# Reshaping a minibinder for a Lachnospiraceae PAPS reductase family protein

The target was a phosphoadenosine phosphosulfate (PAPS) reductase family protein from Lachnospiraceae.

Target sequence: MLCNNCKEELTQDNVYPSDRRYCADCGQKHALYLQERRQTLASLRDMNLESKIVQTRYFIRQAVMEFGLDKVYISYSGGKDSTVLSHIAKQMYPDILHLFSNTTNEYPETIRHIRWEKEENGTNLITVLPIDAKGEMWTFKKIIEHYGYPMFSK

Starting binder: QDVVRMSPEDFLALLRLHALARSEEIDPEEFRRLSRRTGRALARNGTDIRAVIAISPGGRAIPAELRQ

Predicted structure:
Amino acid sequence: MLCNNCKEELTQDNVYPSDRRYCADCGQKHALYLQERRQTLASLRDMNLESKIVQTRYFIRQAVMEFGLDKVYISYSGGKDSTVLSHIAKQMYPDILHLFSNTTNEYPETIRHIRWEKEENGTNLITVLPIDAKGEMWTFKKIIEHYGYPMFSK
Amino acid sequence: QDVVRMSPEDFLALLRLHALARSEEIDPEEFRRLSRRTGRALARNGTDIRAVIAISPGGRAIPAELRQ
């Protein structure tokens, strides 16, 4: 059996008691590395929300500056993550467009939330529906069955 | 106006675009192709959109090449 780090042969005399994948020397170094990493990750986790918000604002600003506000939209599902994104984006650009893709298989609660978001909260939002040339609205299942998983021919 | 109609095929392309925008392993040519297709479909229906900010939190901006 070899030490997972230095590849020296493990013996009863040199194996690290608390983690027998390593010799004593490498095991101790590995344990210290893990302890330091846990402390570092805890520190980053405590700051991560604020850092995430700053990063999100940066990406929104860059997209709007590069393309123009009238050319950008938020992909809005009504879920928690898209609601947080929507909130951040509207703080910066109150009239930014939101696009909801209605798969026709949405829960009634989601549809009510989308309606509330547009009508009561005043969010600039459009809904996209899959309607064929004959005026028939397709379910997501019908779309997948017809155009399918192997279908990304270019 | 408030509702945009899109063919089922174009709608699937739009959903794919949004899924790719959330992925770390994006084929850049597939992403560009879907962006162009969905942008044209939206423009034909009265919406002139060049980018998708589909950030769950990943914070991804979509390239500007959707306008003709």
């Amino acid at each position: 059996m070899l030490c997972n780090n230095c590849k020296e042969e493990l013996t009863q005399d040199n194996v690290y008691p608390s983690d027998r994948r390593y010799c004593a020397d490498c095991g101790q170094k590995h344990a210290l590395y893990l302890q330091e990493r846990r402390q570092t990750l805890a520190s980053l986790r405590d700051m991560n929300l604020e850092s995430k918000i700053v990063q999100t604002r940066y990406f929104i600003r860059q997209a709007v500056m590069e393309f123009g506000l009238d050319k950008v939209y938020i992909s809005y599902s009504g879920g928690k993550d898209s609601t947080v994104l929507s909130h951040i984006a509207k703080q910066m650009y109150p009239d930014i467009l939101h696009l909801f893709s209605n798969t026709t298989n949405e829960y009634p609660e989601t549809i009510r939330h989308i309606r509330w978001e547009k009508e009561e909260n005043g969010t600039n939002l459009i809904t996209v529906l899959p309607i064929d040339a004959k005026g028939e609205m397709w379910t997501f299942k019908k779309i997948i069955e017809h155009y399918g998983y192997p279908m990304f021919s270019k | 106006q408030d509702v945009v109609r899109m063919s089922p095929e174009d709608f699937l392309a739009l959903l794919r675009l949004h899924a790719l925008a959330r992925s770390e392993e994006i084929d850049p040519e597939e992403f560009r192709r879907l962006s162009r297709r969905t942008g044209r479909a939206l423009a034909r229906n009265g919406t002139d959109i060049r980018a998708v900010i589909a950030i769950s939190p990943g914070g991804r901006a979509i390239p500007a090449e959707l306008r003709q």

Every structure and binding outcome here was predicted by computer, and none was measured.

## Helix 1 and strands 1 and 2

The first design combined p.Phe11Leu and p.Ala51Arg, and it scored below the starting binder. Phe11, in the binder's first helix, had rested against the target's Ser101, Asn102, Thr103, Val128, Leu129, Pro130 and Ile143. The smaller leucine reached only Val128 and Pro130. In strand 2, Ala51 had touched the target's Phe67 and made backbone hydrogen bonds with Lys71 and Tyr73, whereas arginine merely grazed Lys71. Either an underfilled pocket or disrupted strand pairing could explain the drop, and the starting binder remained the baseline.

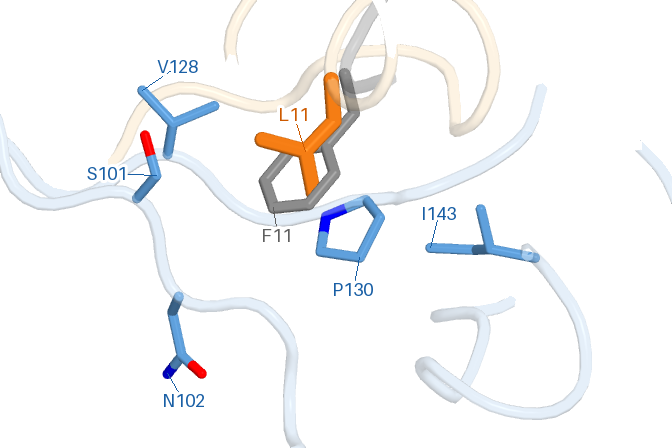
The p.Phe11Leu site with the old binder overlaid on the new pose, showing the old side chain in gray, the new in orange, and target residues including Val128, Pro130 and Ile143 in blue. Here and below, any dashes link polar atoms that lie close in one sampled model; the text counts only contacts that most of the models share.

With p.Met6Phe and p.Ala54Val, predicted affinity was higher. In the binder's strand 1, Phe6 kept methionine's contact with the target's Val128 and its backbone hydrogen bonds to Leu129 and Ile131. In strand 2, Val54 settled against the target's Ser75, which alanine had hardly reached. Phenylalanine is more rigid than methionine and valine favors strands, so either may have helped. Both changes entered the baseline.

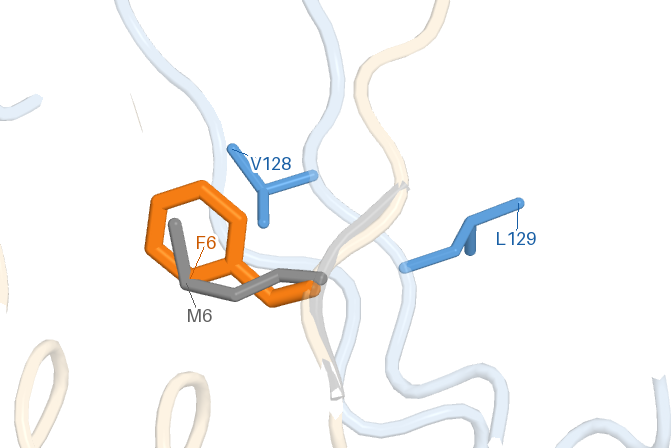
An overlay of p.Met6Phe beside the target's Val128 and Leu129.

## Binder loops and outer contacts

The pair p.Asp2Tyr and p.Ile26Asn was predicted to be neutral. Near the binder's N-terminus, tyrosine gave up a salt bridge with the target's Lys118 and leaned on Ile126, while the backbone hydrogen bond to Thr127 survived. In a binder loop, Asn26 exchanged isoleucine's contact with the target's Arg37 for a hydrogen bond to Tyr33. The trades may have balanced out, and neither was kept.

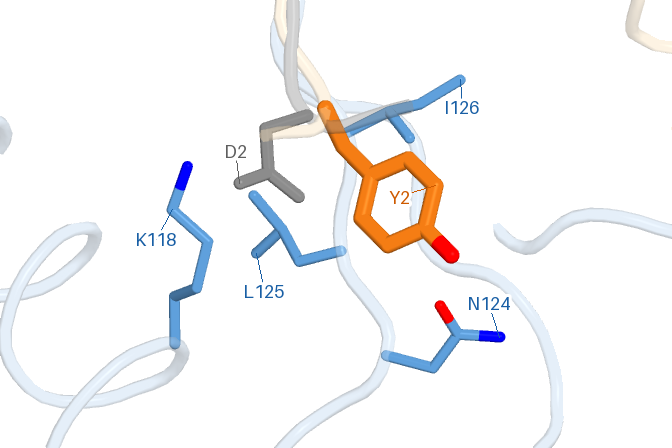
The p.Asp2Tyr change near the target's Lys118 and Ile126.

A design carrying p.Ala61Lys ranked level with the baseline. Alanine, in the binder's strand 3, had only brushed the target's Thr56, Phe59 and Leu85. Lysine's longer chain lay against Phe59, but contacts with the target's Lys118 and Leu44 faded elsewhere. Alanine stayed.

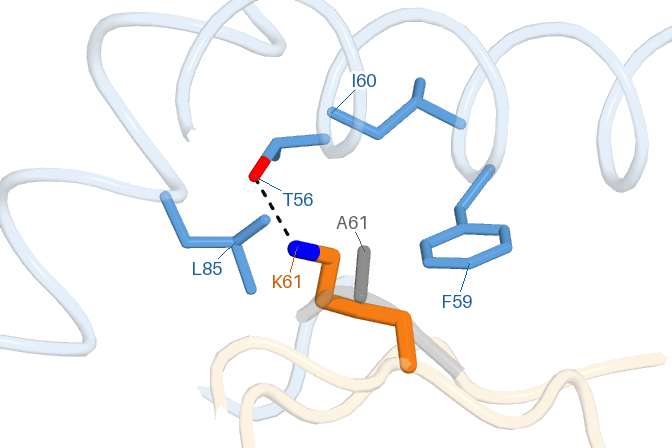
The p.Ala61Lys change with the target's Thr56, Phe59, Ile60 and Leu85.

Predicted affinity was also about the same after p.Glu29Gln. This residue in the binder's second helix went from a salt bridge with the target's Lys7 to a hydrogen bond with Asn5. One polar contact apparently served as well as the other, and the change was dropped.

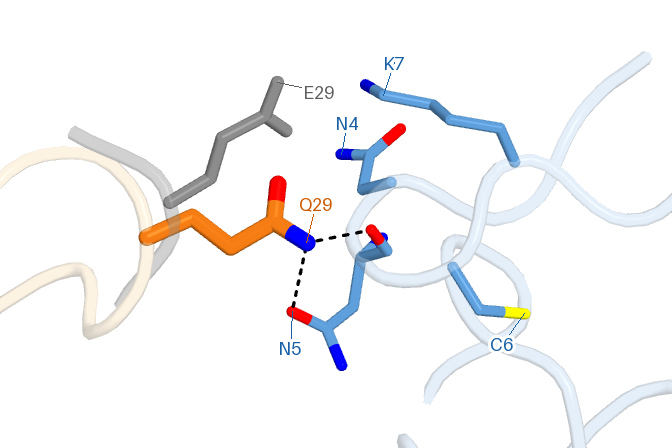
The p.Glu29Gln change beside the target's Asn5 and Lys7.

## Along the strands and neighboring surfaces

Next came p.Val52Ile, which scored alongside the baseline and was not retained. Both branched side chains rested on the target's Tyr73 from the binder's strand 2. The extra carbon found no new partner, and neighboring Ile53 lost touch with the target's Ala63.

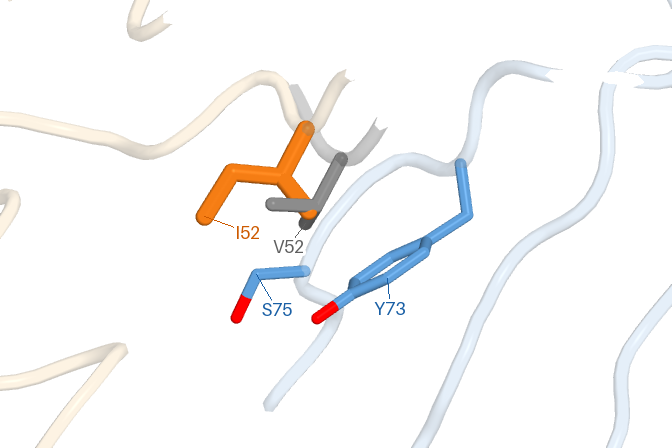
The p.Val52Ile change next to the target's Tyr73 and Ser75.

The change p.Glu25Gln was predicted to be neutral. In a binder loop, glutamate had touched the target's Leu34 and formed a salt bridge with Arg38. Uncharged glutamine lost the bridge and scarcely reached Leu34, suggesting that these contacts contributed little. The baseline kept glutamate.

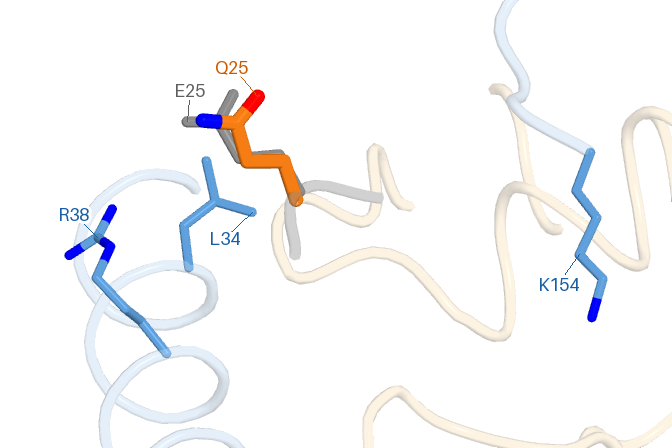
The p.Glu25Gln change with the target's Leu34, Arg38 and Lys154.

Together, p.Arg5Lys and p.Ala21Arg left the ranking essentially unchanged. In the binder's strand 1, lysine lay against the target's Ile131 as arginine had, a job that either long side chain could plausibly do. In helix 1, position 21 lost its backbone hydrogen bond to the target's Arg37, and the new arginine found no lasting partner. Neither change went forward.

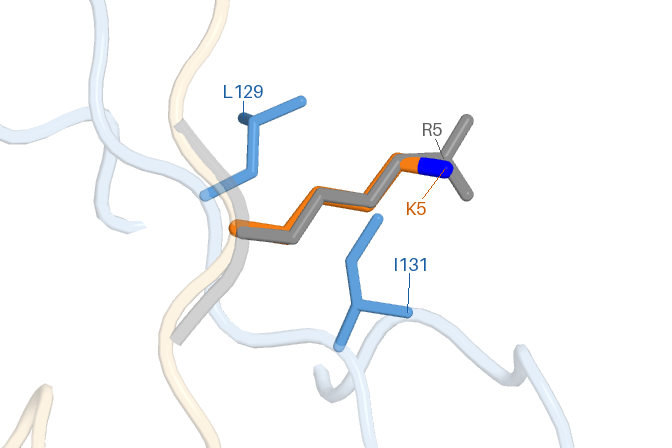
The p.Arg5Lys change beside the target's Leu129 and Ile131.

With p.Glu9Gln, the design was expected to bind about as well as the baseline. Glutamine, early in the binder's first helix, preserved the contact with the target's Tyr147. That contact seemed to need no negative charge, but removing it offered no advantage, so glutamate remained.

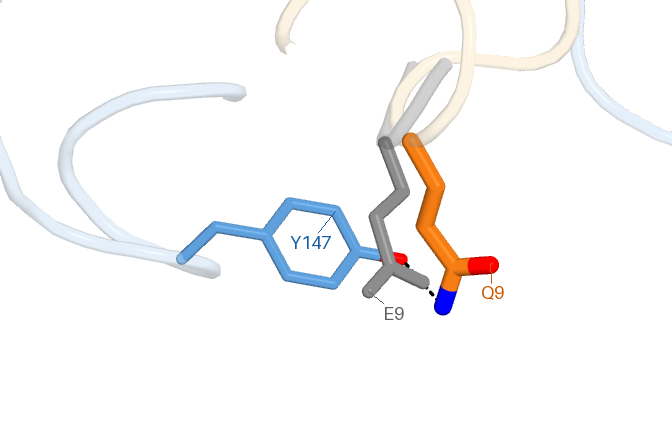
The p.Glu9Gln change against the target's Tyr147.

## Strand 2 and the pocket around binder position 11

A design with p.Ile49Pro and p.Val52Ala scored about the same as the baseline. Ile49, in the loop before the binder's strand 2, had covered the target's Lys71, Val72 and Tyr73. Proline only skimmed Asp70 and Lys71, and Ala52 largely let go of Tyr73. Meanwhile, the binder's Ile53 gained a contact with the target's Phe67 and a backbone hydrogen bond to Lys71. The strand may have compensated by shifting, and both changes were set aside.

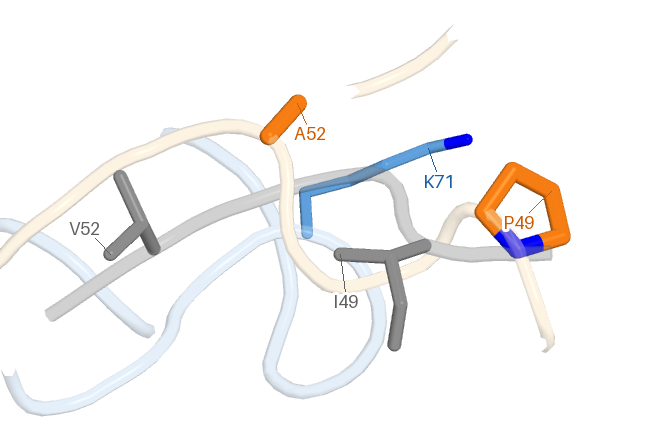
An overlay of p.Ile49Pro and p.Val52Ala near the target's Lys71.

The combination of p.Phe11His and p.Glu65Gln was predicted to be neutral. The binder's His11 kept a flat ring against the target's Val128, Leu129 and Pro130, and it added hydrogen bonds to Ser101 and the backbone of Asn102. Those bonds to the pocket's polar side may have made up for the smaller, less hydrophobic ring. In strand 3, Gln65 touched the target's Phe67 just as glutamate had. The baseline was unchanged.

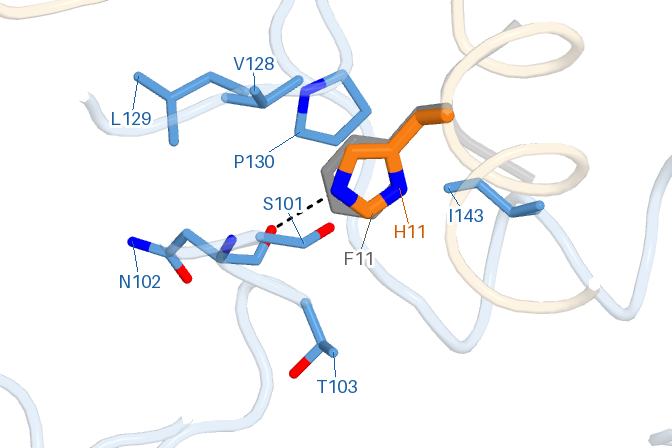
The p.Phe11His change among target residues including Ser101, Asn102, Val128 and Pro130.

On its own, p.Val54His neither raised nor lowered predicted affinity appreciably. Histidine maintained the contact between the binder's strand 2 and the target's Ser75, so this site did not appear to require a hydrophobic or branched residue. Valine was retained.

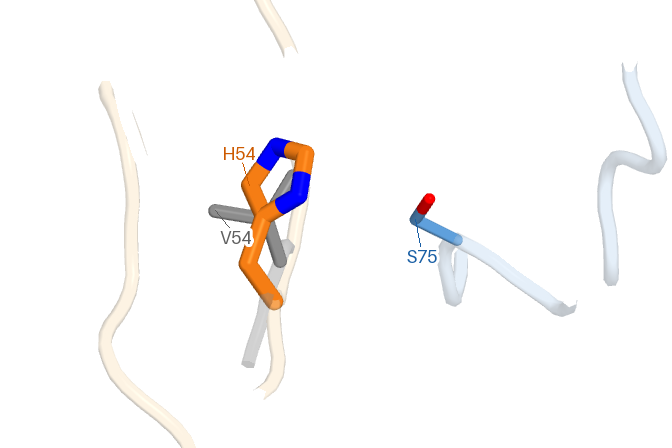
The p.Val54His change beside the target's Ser75.

The design with p.Val52Ser likewise ranked with the baseline and was not adopted. Serine hardly met the target's Tyr73, and the binder's adjacent Ala51 lost its backbone hydrogen bond to that residue, although Leu42 picked up the target's Leu99. With isoleucine and alanine also tolerated, valine's particular fit seemed dispensable.

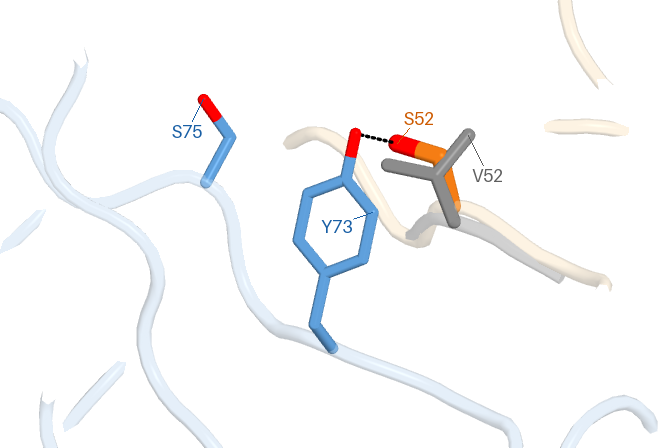
The p.Val52Ser change near the target's Tyr73 and Ser75.

The single change p.Ile55Pro was predicted to be beneficial. Farther along the binder's strand 2, isoleucine had touched Asp81 and Leu85 in a target helix. Proline kept both and added Ser82, while the binder's Ile53 also reached Leu85. Contacts with the target's Arg37, Leu41 and Leu44 disappeared elsewhere. Proline lacks a backbone NH and often disrupts strands, but this position had made no backbone hydrogen bond to the target. Its compact ring may have seated the strand more snugly against the helix. Pro55 joined the baseline.

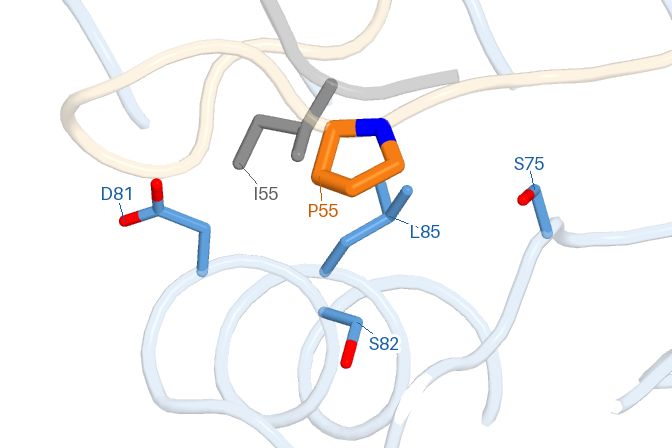
The p.Ile55Pro change with the target's Ser75, Asp81, Ser82 and Leu85.

After p.Phe11Tyr and p.Val52Glu, predicted affinity was far lower. The binder's Tyr11 formed a hydrogen bond to the backbone of the target's Asn102 but lost Thr103 and Leu129. Glu52 hydrogen-bonded to the target's Tyr73 and touched Ser75, while the binder's His18 lost both its hydrogen bond and its packing with Tyr73. The added hydroxyl may have crowded the pocket, or glutamate may have displaced His18 and placed a charge in a sheltered spot. Neither change was tested alone, and both were discarded.

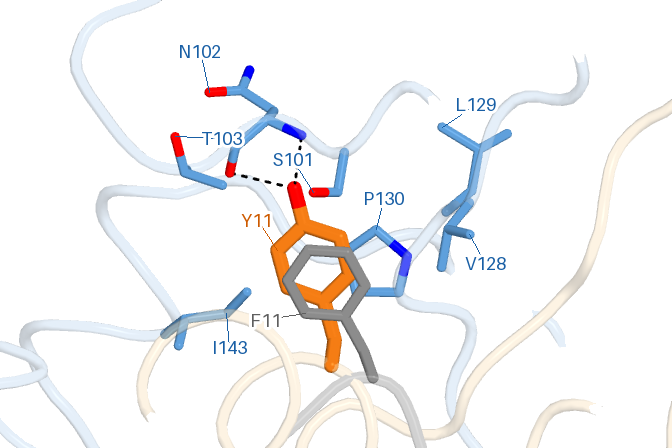
The p.Phe11Tyr change among target residues including Asn102, Thr103, Leu129 and Ile143.

## Strand 3 and the start of helix 1

Reversing a charge with p.Glu65Arg was predicted to be neutral. Arginine, in the binder's strand 3, kept the contact with the target's Phe67 and added a salt bridge to Glu66, while Gly59 lost its backbone hydrogen bond to the target's Thr56. Exposed salt bridges compete with water, which may explain the lack of benefit. Glutamate stayed.

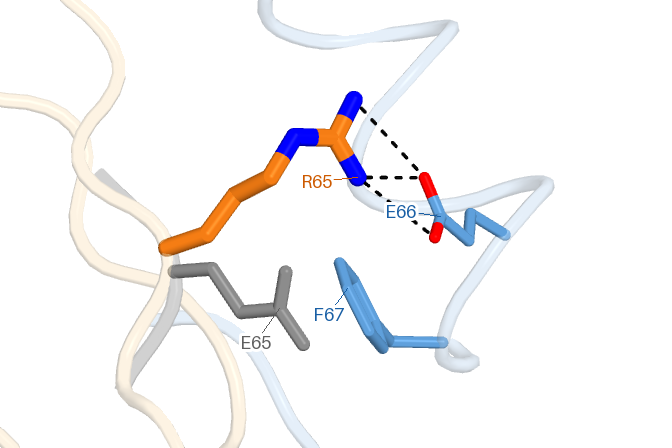
An overlay of p.Glu65Arg beside the target's Glu66 and Phe67.

Pairing p.Pro8Phe with p.Pro57Arg gave a design that scored level with the baseline. At the start of the binder's first helix, proline had touched the target's Asp132 and Trp138. Phenylalanine reached Trp138, Ile143 and Tyr147 and made a backbone hydrogen bond with Ile131. However, the binder's Phe11 lost Ile143, so the rings may have competed for one surface. In the loop after strand 2, Arg57 remained as distant a partner for the target's Asp81 as proline had been. Neither change was kept.

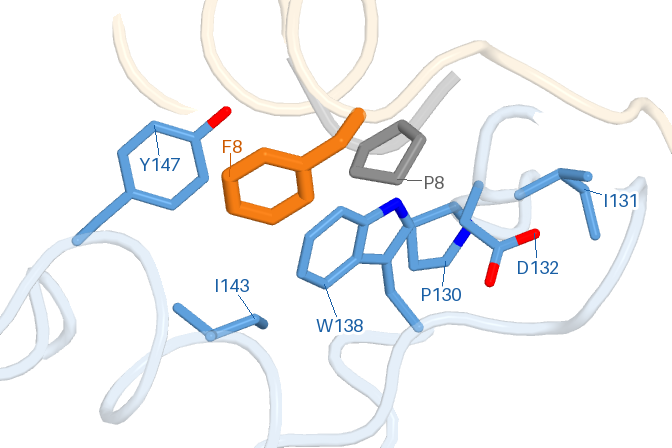
The p.Pro8Phe change with target residues including Trp138, Ile143 and Tyr147.

With p.Pro63Tyr, predicted affinity was about the same. Proline in the binder's strand 3 had touched only the target's Phe59. Tyrosine spread across Phe59, Gln62, Ala63 and Phe67 and hydrogen-bonded to Glu66. The contacts do not explain why this broader footprint brought no gain, and the baseline stood.

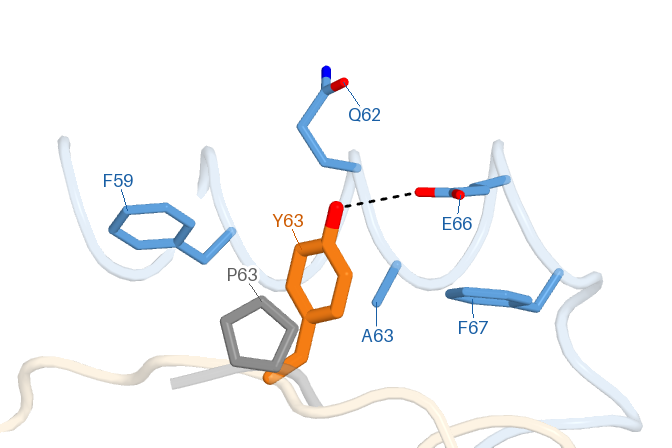
An overlay of p.Pro63Tyr with the target's Phe59, Gln62, Ala63, Glu66 and Phe67.

## The complex and the target's preferences

The best design carried p.Met6Phe, p.Ala54Val and p.Ile55Pro. It ranked far higher than the starting binder, and its interface was predicted with confidence.

Final binder: QDVVRFSPEDFLALLRLHALARSEEIDPEEFRRLSRRTGRALARNGTDIRAVIVPSPGGRAIPAELRQ

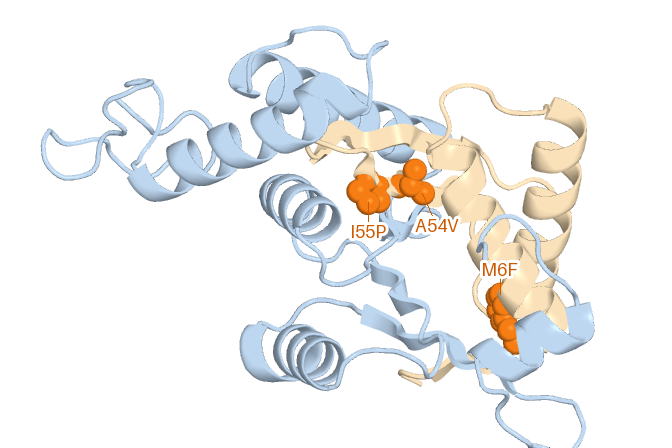
The whole final complex, with the target in pale blue, the binder in pale orange and the changed side chains as orange spheres.

The predictions favored a binder that paired its backbone with two target strands. Binder residues 2, 4 and 6 hydrogen-bonded along the target's Thr127, Leu129 and Ile131, while residues 50, 51 and 53 did so along Lys71, Tyr73 and Ser75. Between them, helix 1 placed Phe11 in the pocket by the target's Val128 and Pro130, and His18 within hydrogen-bonding reach of Tyr73 and Ser75.

At binder position 11, the models accepted phenylalanine or histidine, both flat rings of modest size. In strand 2, the favored arrangement was a small Ala51, a hydrophobic Ile53 against the target's Ile60, Ile74 and Leu85, and a compact Pro55, the only change shown to help by itself. Phe6 and Val54 were favored as a pair, although histidine also served at 54. Position 52 tolerated a range of uncharged residues.

The combinations to avoid, according to the predictions, were Leu11 with Arg51 and especially Tyr11 with Glu52. Each altered the pocket residue and put a charge into strand 2, so the blame could not be divided. Swapping surface charges or adding contacts along strand 3 made little predicted difference, and the models instead favored a close fit where the binder's strands met the target.